Interviewer: The target is CdiI from Pseudomonas: MMAAFSLSWVFGVGAQAKGGRNRFPSWDDVLSCLELIREGKGSVTLELASKTAVGPQSLQVQSEGGKYVVSLGEDDGVDYIVRSYRNLKLQGIPFEVLGDVWDGVLICDDFSILKNIFEEFFLTGDVSKELLN

The starting binder is: QENIEKLKEKAEIIESEMDEYIEELLEALEEEEEEEEEEEVEAAKISIEEFKKDIKELIKDILNSANKRVIKFEFNRLIELKYALYLELIQ

Predicted complex (target, then binder):
């Protein structure tokens, strides 16, 4: 049995942004949030409720214009680290996502890949190191 | 763009703003409790205290980290909590 998850989000930016939190989300709840940021500005975080577990803790996407920065925060037993999506095809190309400039190597541009990453984390509590490293 | 020091300064400003909102909400709930002691008021207080705890833990993690990637990751989580808290306060 997997530990309880918490889902949080912000849709939009600035004064018109709307955020929320949903404890014990279903997958449909998670997918609904991802669909809302699919083409727009926003972020979605899915995280384990337990802060004391060694291993993956919190999966986050920051989105703008169909470009996604996907990050997994993990306690590796020594430090808290962040594993990231890697896209060598876009390396060296700058993208602006949510007010920050990111090297394209960190940019996912495929919503299906984004969904698969979140679903794997939701079902298993981790994500393939080939996808997030 | 922003360096670690500026991100930590922004996080502290956000914490101060959220602490102010939390104090205002708790005061409003105490006024309602004085007229009616309801389980709904108590549940709201517990939820707000959970936000307060989560924010303090995030700020601690941000201020104690020297890894910019980790700080940016935690900073975005702080922003999500800020907007989630504002939804809880707006009735």

Designer: Every structure and binding outcome here is computed, with each verdict drawn from a predicted interface rather than a measurement.

Interviewer: Take F to W at position 51, R to Q at 69, K to T at 72 and F to Y at 73. Is affinity likely to rise or fall?

Designer: It is predicted to fall sharply. In the binder's third helix, T72 gives up the salt bridge to target D100 and packing on W102, while Q69 loses a hydrogen bond to target S71. Y73 hydrogen-bonds to target S58 but leaves L72 and Y80. W51, in the second helix, still rests on target R21. The losses probably add up, and the starting design remains the current lead.

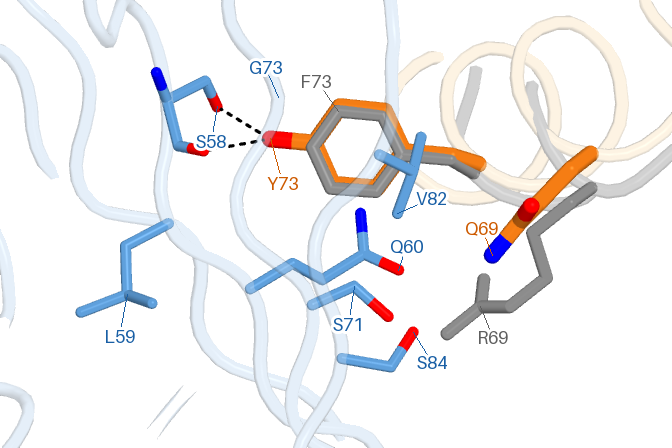
F to Y at 73 and R to Q at 69 near target S58, Q60, S71 and S84, with old side chains gray, new ones orange and target residues blue. Only one of the repeated predictions is pictured each time, with dashes for its possible hydrogen bonds; some don't hold up in repeat predictions, and the text doesn't count them.

Interviewer: Rank K to A at position 53, E to S at 57, E to Q at 74 and L to I at 81 against the current lead.

Designer: They look equivalent in the prediction, so the lead stays. Positions 53 and 57 have little to do with the target, Q74 settles against target Y80, and I81 covers target R21 as the similarly greasy leucine does.

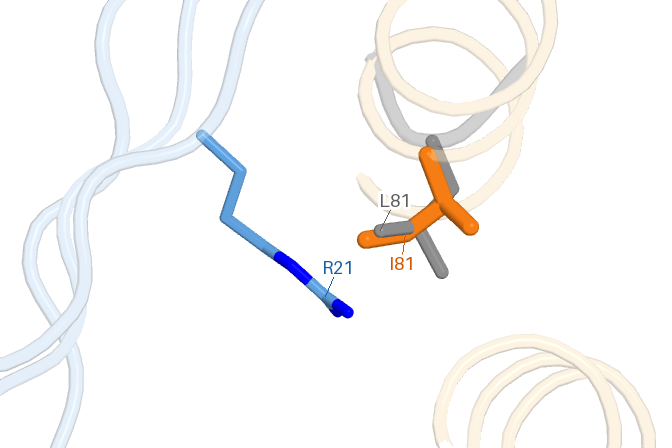
L to I at 81 beside target R21.

Interviewer: Would E to P at position 50 with Y to F at 83 make a stronger or weaker candidate?

Designer: Weaker, the prediction suggests. Proline removes the salt bridge to target R23 and may strain the second helix. F83 still lies on target V10 and A17 and adds G19, but lacks the hydroxyl that bonds to the backbone of G14. Either replacement could be responsible.

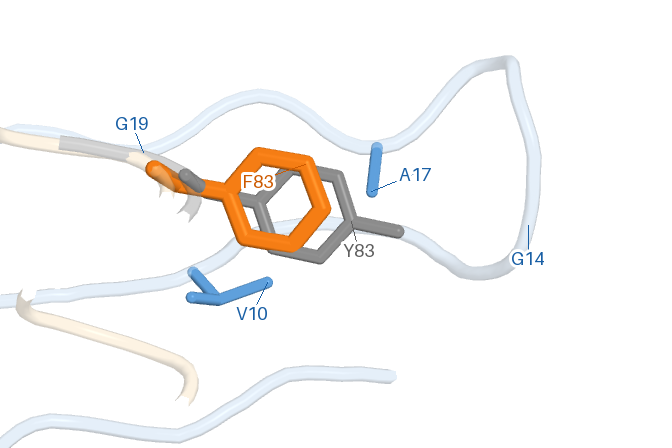
Y to F at 83 with target V10, G14, A17 and G19.

Interviewer: What happens to affinity with F to L at position 51, N to L at 76, E to Y at 80 and L to P at 87?

Designer: A large loss is predicted, and the binder finds no reliable placement, so I can't describe new contacts. In the lead, E80 hydrogen-bonds to target S8, S43 and T45, and N76 to target S43 and Q60. Disrupting that polar network while putting proline in the third helix is a plausible cause.

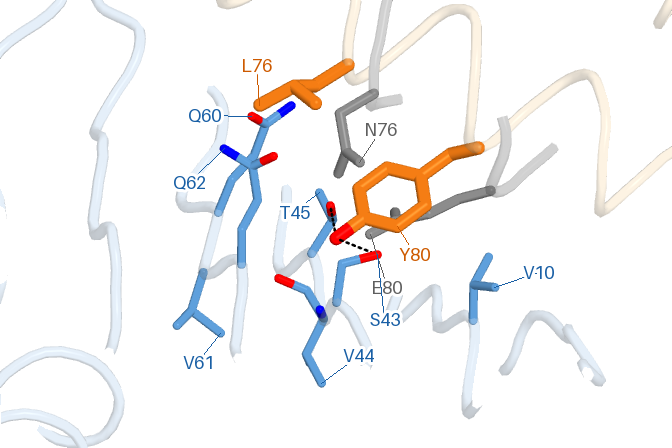
E to Y at 80 and N to L at 76 near target S43, T45, Q60 and Q62.

Interviewer: Which binds more strongly, the lead or a design with F to Q at position 51 and E to W at 80?

Designer: The lead, by a wide predicted margin. Q51 keeps contact with target R21. W80 lies against target V10, S43 and L98 without glutamate's hydrogen bonds, and binder N76 pulls away from target S43, Q60 and Q62. I infer that a bulky ring suits this hydroxyl-rich patch poorly.

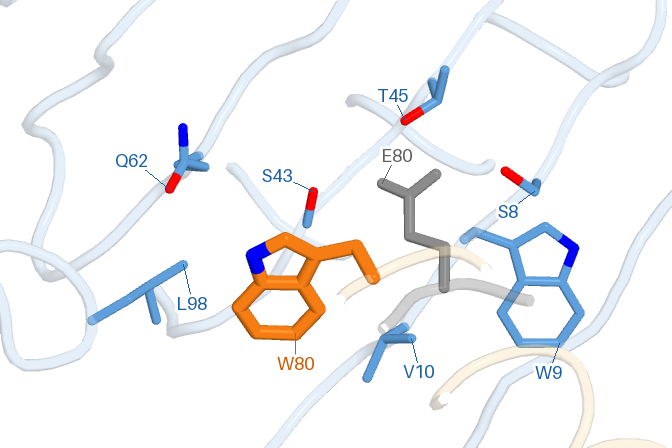
E to W at 80 among target S8, V10, S43, T45 and L98.

Interviewer: What sort of candidate comes from D to S at position 54 and I to L at 79?

Designer: A weaker one, as modelled. Serine is short and uncharged, so the salt bridge to target R21 disappears. Position 79 only grazes target V10 either way, and binder Y83 loses its bond to target G14. The missing charge pair seems the likeliest cause.

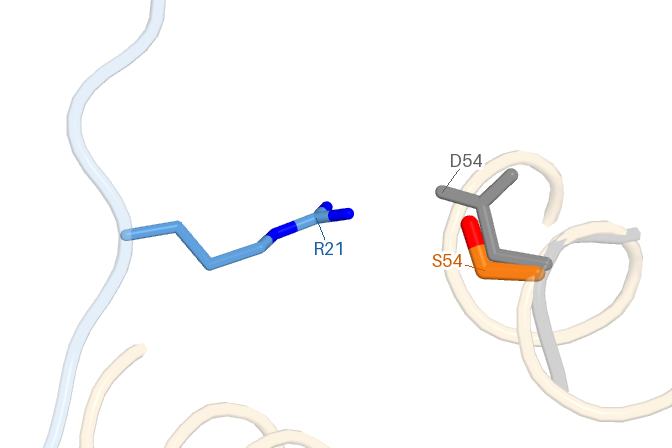
D to S at 54 beside target R21.

Interviewer: Does affinity gain from R to F at position 69, F to M at 73, N to L at 76 and E to I at 80?

Designer: It is expected to drop steeply, and no dependable complex emerges. These replacements remove hydrogen-bonding side chains along the third helix, plus the F73 ring that spreads across the target's strands from S58 to V82. Their effects can't be separated.

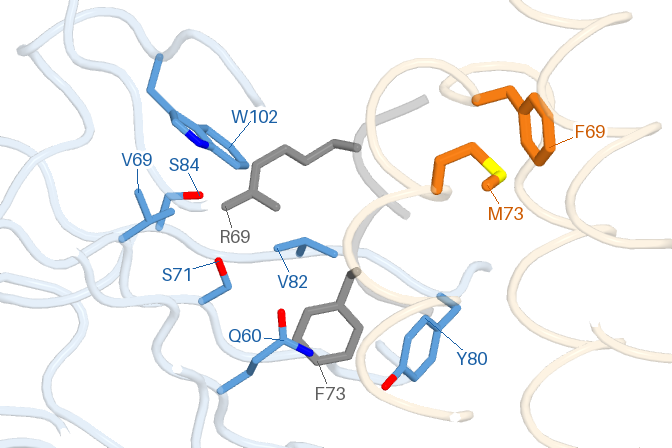
F to M at 73 and R to F at 69, laid onto the earlier design's pose, near target Q60, S71, V82 and W102.

Interviewer: How does F to Y at position 51 with D to A at 54 rank?

Designer: The lead is predicted to bind more strongly. Y51 keeps a ring on target R21, but alanine cannot pair with its charge, and binder E80 slips off target W9. As with serine, this suggests that position 54 needs an acid.

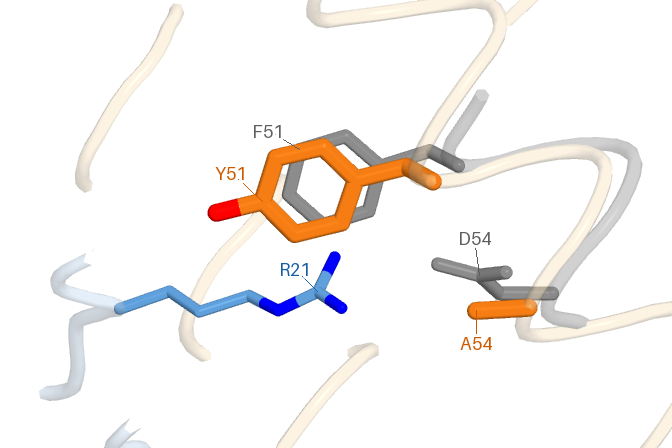
F to Y at 51 and D to A at 54 around target R21.

Interviewer: Consider Q to N at position 1, S to A at 47, E to Q at 74 and N to V at 76. Stronger or weaker?

Designer: Stronger in the prediction, and this design becomes the current lead with all four replacements. Positions 1, 47 and 74 make little or no contact. V76 gives up asparagine's hydrogen bonds but stays against target Q60 and Q62. A compact nonpolar group may fit better along those glutamines, though valine isn't tested alone.

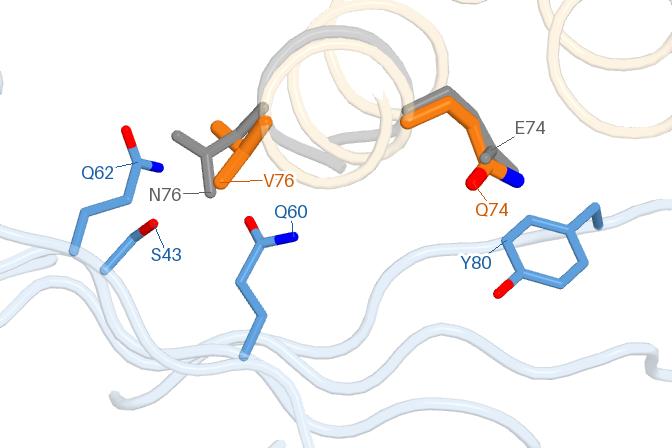
N to V at 76 and E to Q at 74 with target S43, Q60, Q62 and Y80.

Interviewer: Is affinity likely to shift with E to R at position 50, F to W at 51, D to E at 54 and R to F at 69?

Designer: Predicted affinity holds, and the lead stays. R50 brings a like charge near target R23, as E54 does near target E47, yet E54 preserves the salt bridge to target R21 and W51 still covers that arginine. F69 trades hydrogen bonds for packing on target W102 and L106, which may compensate.

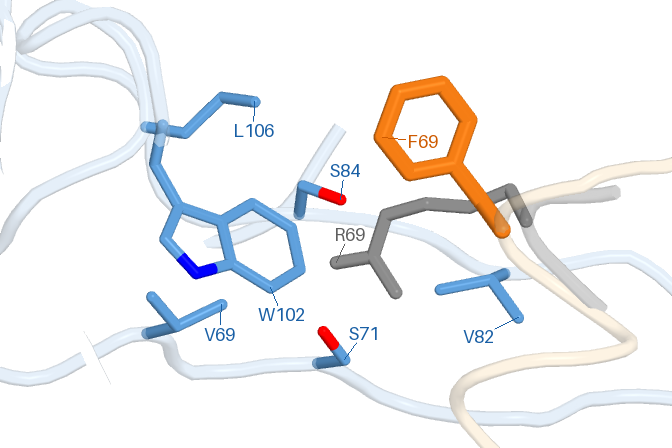
R to F at 69 near target S71, S84, W102 and L106.

Interviewer: Rank A to D at position 43 with R to M at 69.

Designer: It is modelled as level with the lead, so neither replacement is kept. Position 43 stays clear of the target. M69 retains packing on target W102 without arginine's bonds to S71 and S84, and binder E50 lets go of target R23. Those polar links look dispensable.

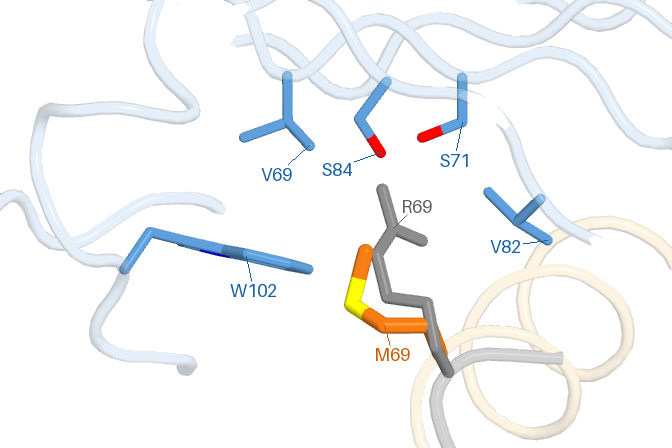
R to M at 69 near target S71, V82, S84 and W102.

Interviewer: Would V to I at position 76 and I to Q at 79 give a stronger or weaker candidate?

Designer: Neither, by the prediction, so the lead stands. Isoleucine is branched and nonpolar like valine and meets the same target Q60 and Q62. Position 79 still just brushes target V10, which probably explains its tolerance.

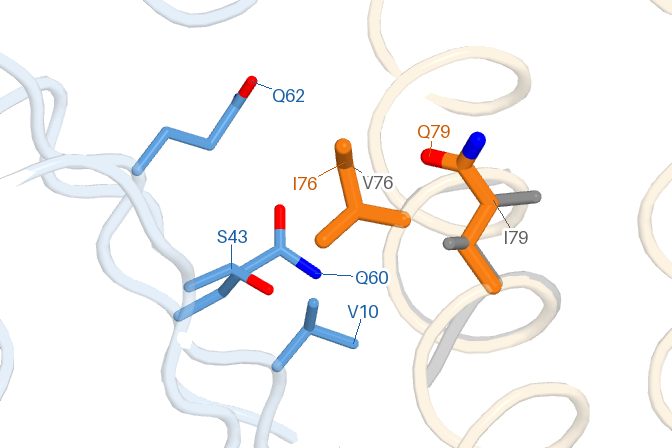
V to I at 76 and I to Q at 79 with target V10, Q60 and Q62.

Interviewer: What about affinity after K to R at position 8, L to V at 29, D to E at 61 and L to I at 81?

Designer: It is expected to hold, leaving the lead in place. Positions 8 and 29, in the first helix, stay off the target, as does 61. I81 again matches leucine against target R21. A salt bridge appears between binder E57 and target K51, with no net benefit.

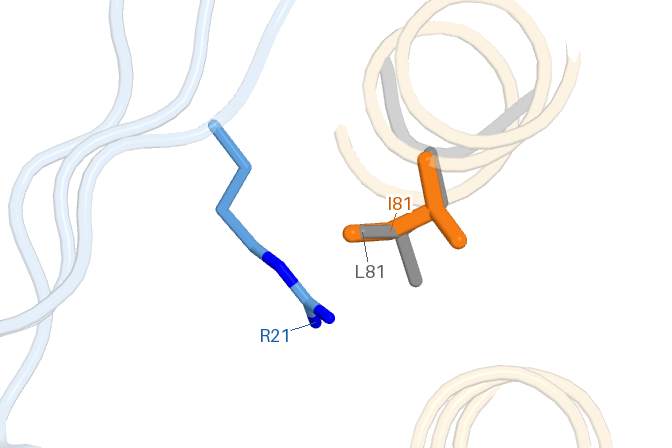
L to I at 81 next to target R21.

Interviewer: How does V to F at position 70 with V to S at 76 compare with the lead?

Designer: The lead is far stronger in the prediction. F70 stays on target Y80, but little S76 hardly reaches target Q60 and Q62, and binder R69 loses its bond to target S71. Lost packing at 76, extra bulk at 70 or both may unseat the helix.

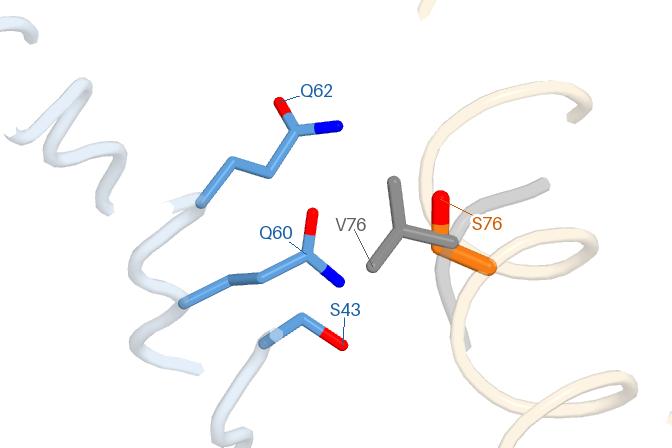
V to S at 76 near target S43, Q60 and Q62.

Interviewer: Judge the candidate with E to R at position 50, F to Y at 73, R to Q at 77 and E to P at 80.

Designer: It is predicted to be much weaker, with no trustworthy binding arrangement. Glutamine cannot reproduce R77's salt bridge to target E47, and proline removes E80's hydrogen-bonding group while probably distorting the helix. Y73 appears in another heavy loss too, but never alone.

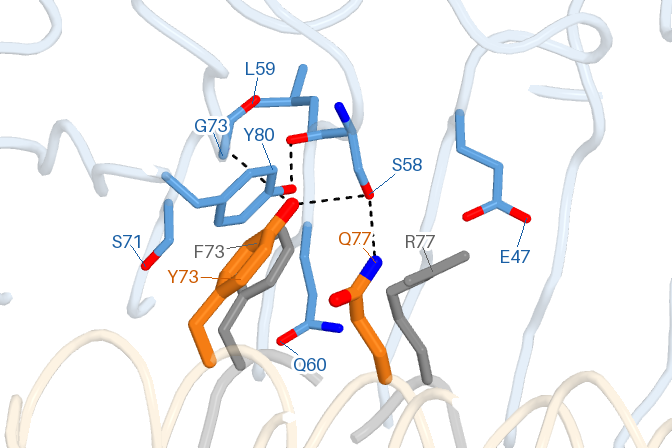
F to Y at 73 and R to Q at 77 with target E47, S58, Q60 and S71.

Interviewer: Does A to D at position 43 with L to S at 87 gain or lose affinity?

Designer: A gain is predicted, and both replacements enter the new lead. L87 leans on target K18, whereas S87 hydrogen-bonds to the backbone of target G19. Binder E80 adds a bond to the backbone of target V44, and binder D61 pairs with target K51. Since D43 makes no steady contact and also appears in a neutral design, I suspect the serine helps the helix end settle against the strand.

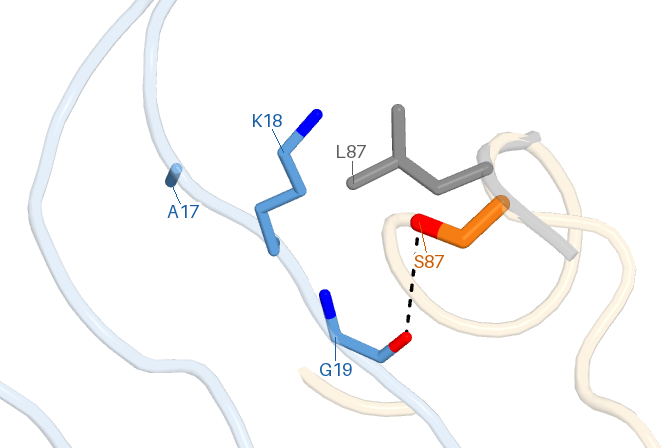
L to S at 87 beside target A17, K18 and G19.

Interviewer: Rank D to G at position 61, R to K at 69, K to R at 72 and V to S at 76.

Designer: The current lead is predicted to be stronger. G61 loses the salt bridge to target K51. K69 bonds to target V82 and S84 instead of S71, and R72 keeps the pairing with target D100. S76 hydrogen-bonds to target Q60 and Q62, but binder F73 loses hold of target Q60 and L72. Polar bonds at 76 may be a poor substitute for packing.

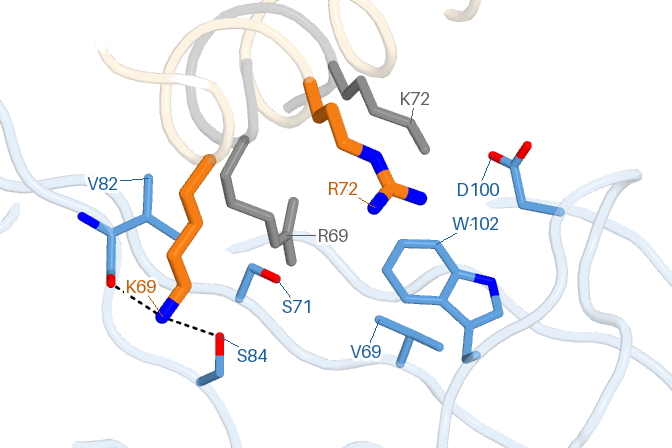
R to K at 69 and K to R at 72 near target V82, S84, D100 and W102.

Interviewer: Is E to S at position 80 with Q to K at 91 a stronger or weaker candidate?

Designer: Weaker, as computed. S80 reaches only target S8, abandoning S43, V44 and T45. In the binder's tail, K91 loses the backbone bond to target R23, and L89 detaches from target G20 and R21. Both sites probably contribute.

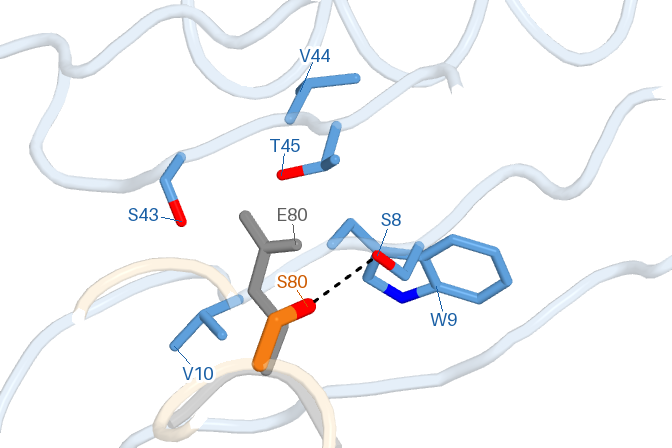
E to S at 80 among target S8, S43, V44 and T45.

Interviewer: Where does affinity go with R to K at position 69, F to D at 73, Y to F at 83 and L to Y at 89?

Designer: Down, in the prediction. D73 hydrogen-bonds to target S71 but sacrifices the ring's broad packing, which I suspect matters most. K69 keeps only target V82, and F83 again misses target G14. Y89 preserves leucine's contacts, although binder I90 loses its bond to target R21.

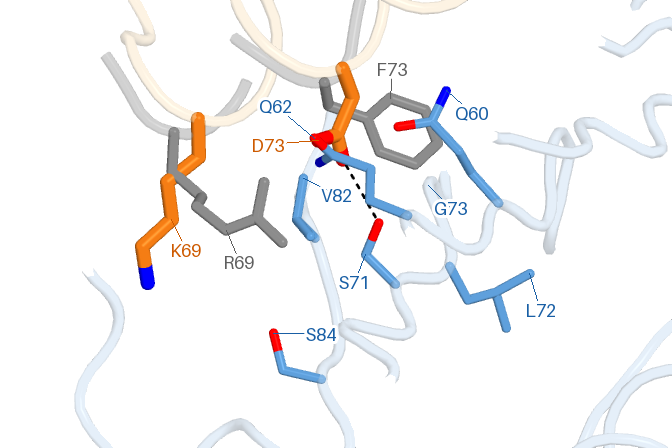
F to D at 73 and R to K at 69 near target Q60, S71, G73 and V82.

Interviewer: Which design comes out best overall?

Designer: The one carrying N1, D43, A47, Q74, V76 and S87, with a confidently modelled interface and better predicted binding than the start: NENIEKLKEKAEIIESEMDEYIEELLEALEEEEEEEEEEEVEDAKIAIEEFKKDIKELIKDILNSANKRVIKFQFVRLIELKYALYSELIQ

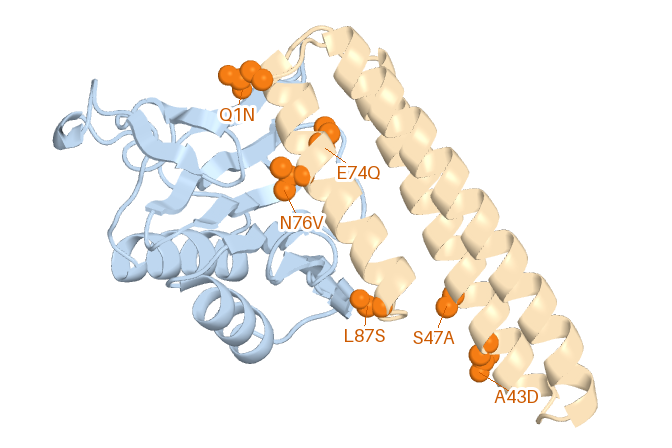
The final complex, with the target pale blue, the binder pale orange and side chains that differ from the start as orange spheres.

Interviewer: What does this target want from a binder?

Designer: The predictions favor a helix laid across its strands. Phenylalanine at 73 supplies broad packing, and glutamate at 80 bonds to target S8, S43 and T45. Every design changing either fares worse, though always alongside other replacements. Valine or isoleucine suits 76, tyrosine at 83 reaches target G14, and serine at 87 meets target G19, with the tail's backbone bonding to target R21 and R23.

Around that core, they favor an acid at 54 and an aromatic ring at 51 against target R21, and positive charges at 72 and 77 facing target D100 and E47. Position 69 accepts arginine, methionine or phenylalanine, all able to pack on target W102, while 79 and 81 tolerate some variation. They argue against prolines in the contacting helices, serine at 76, removing the charge at 54, and swapping glutamate at 80 for a bulky, greasy or short side chain.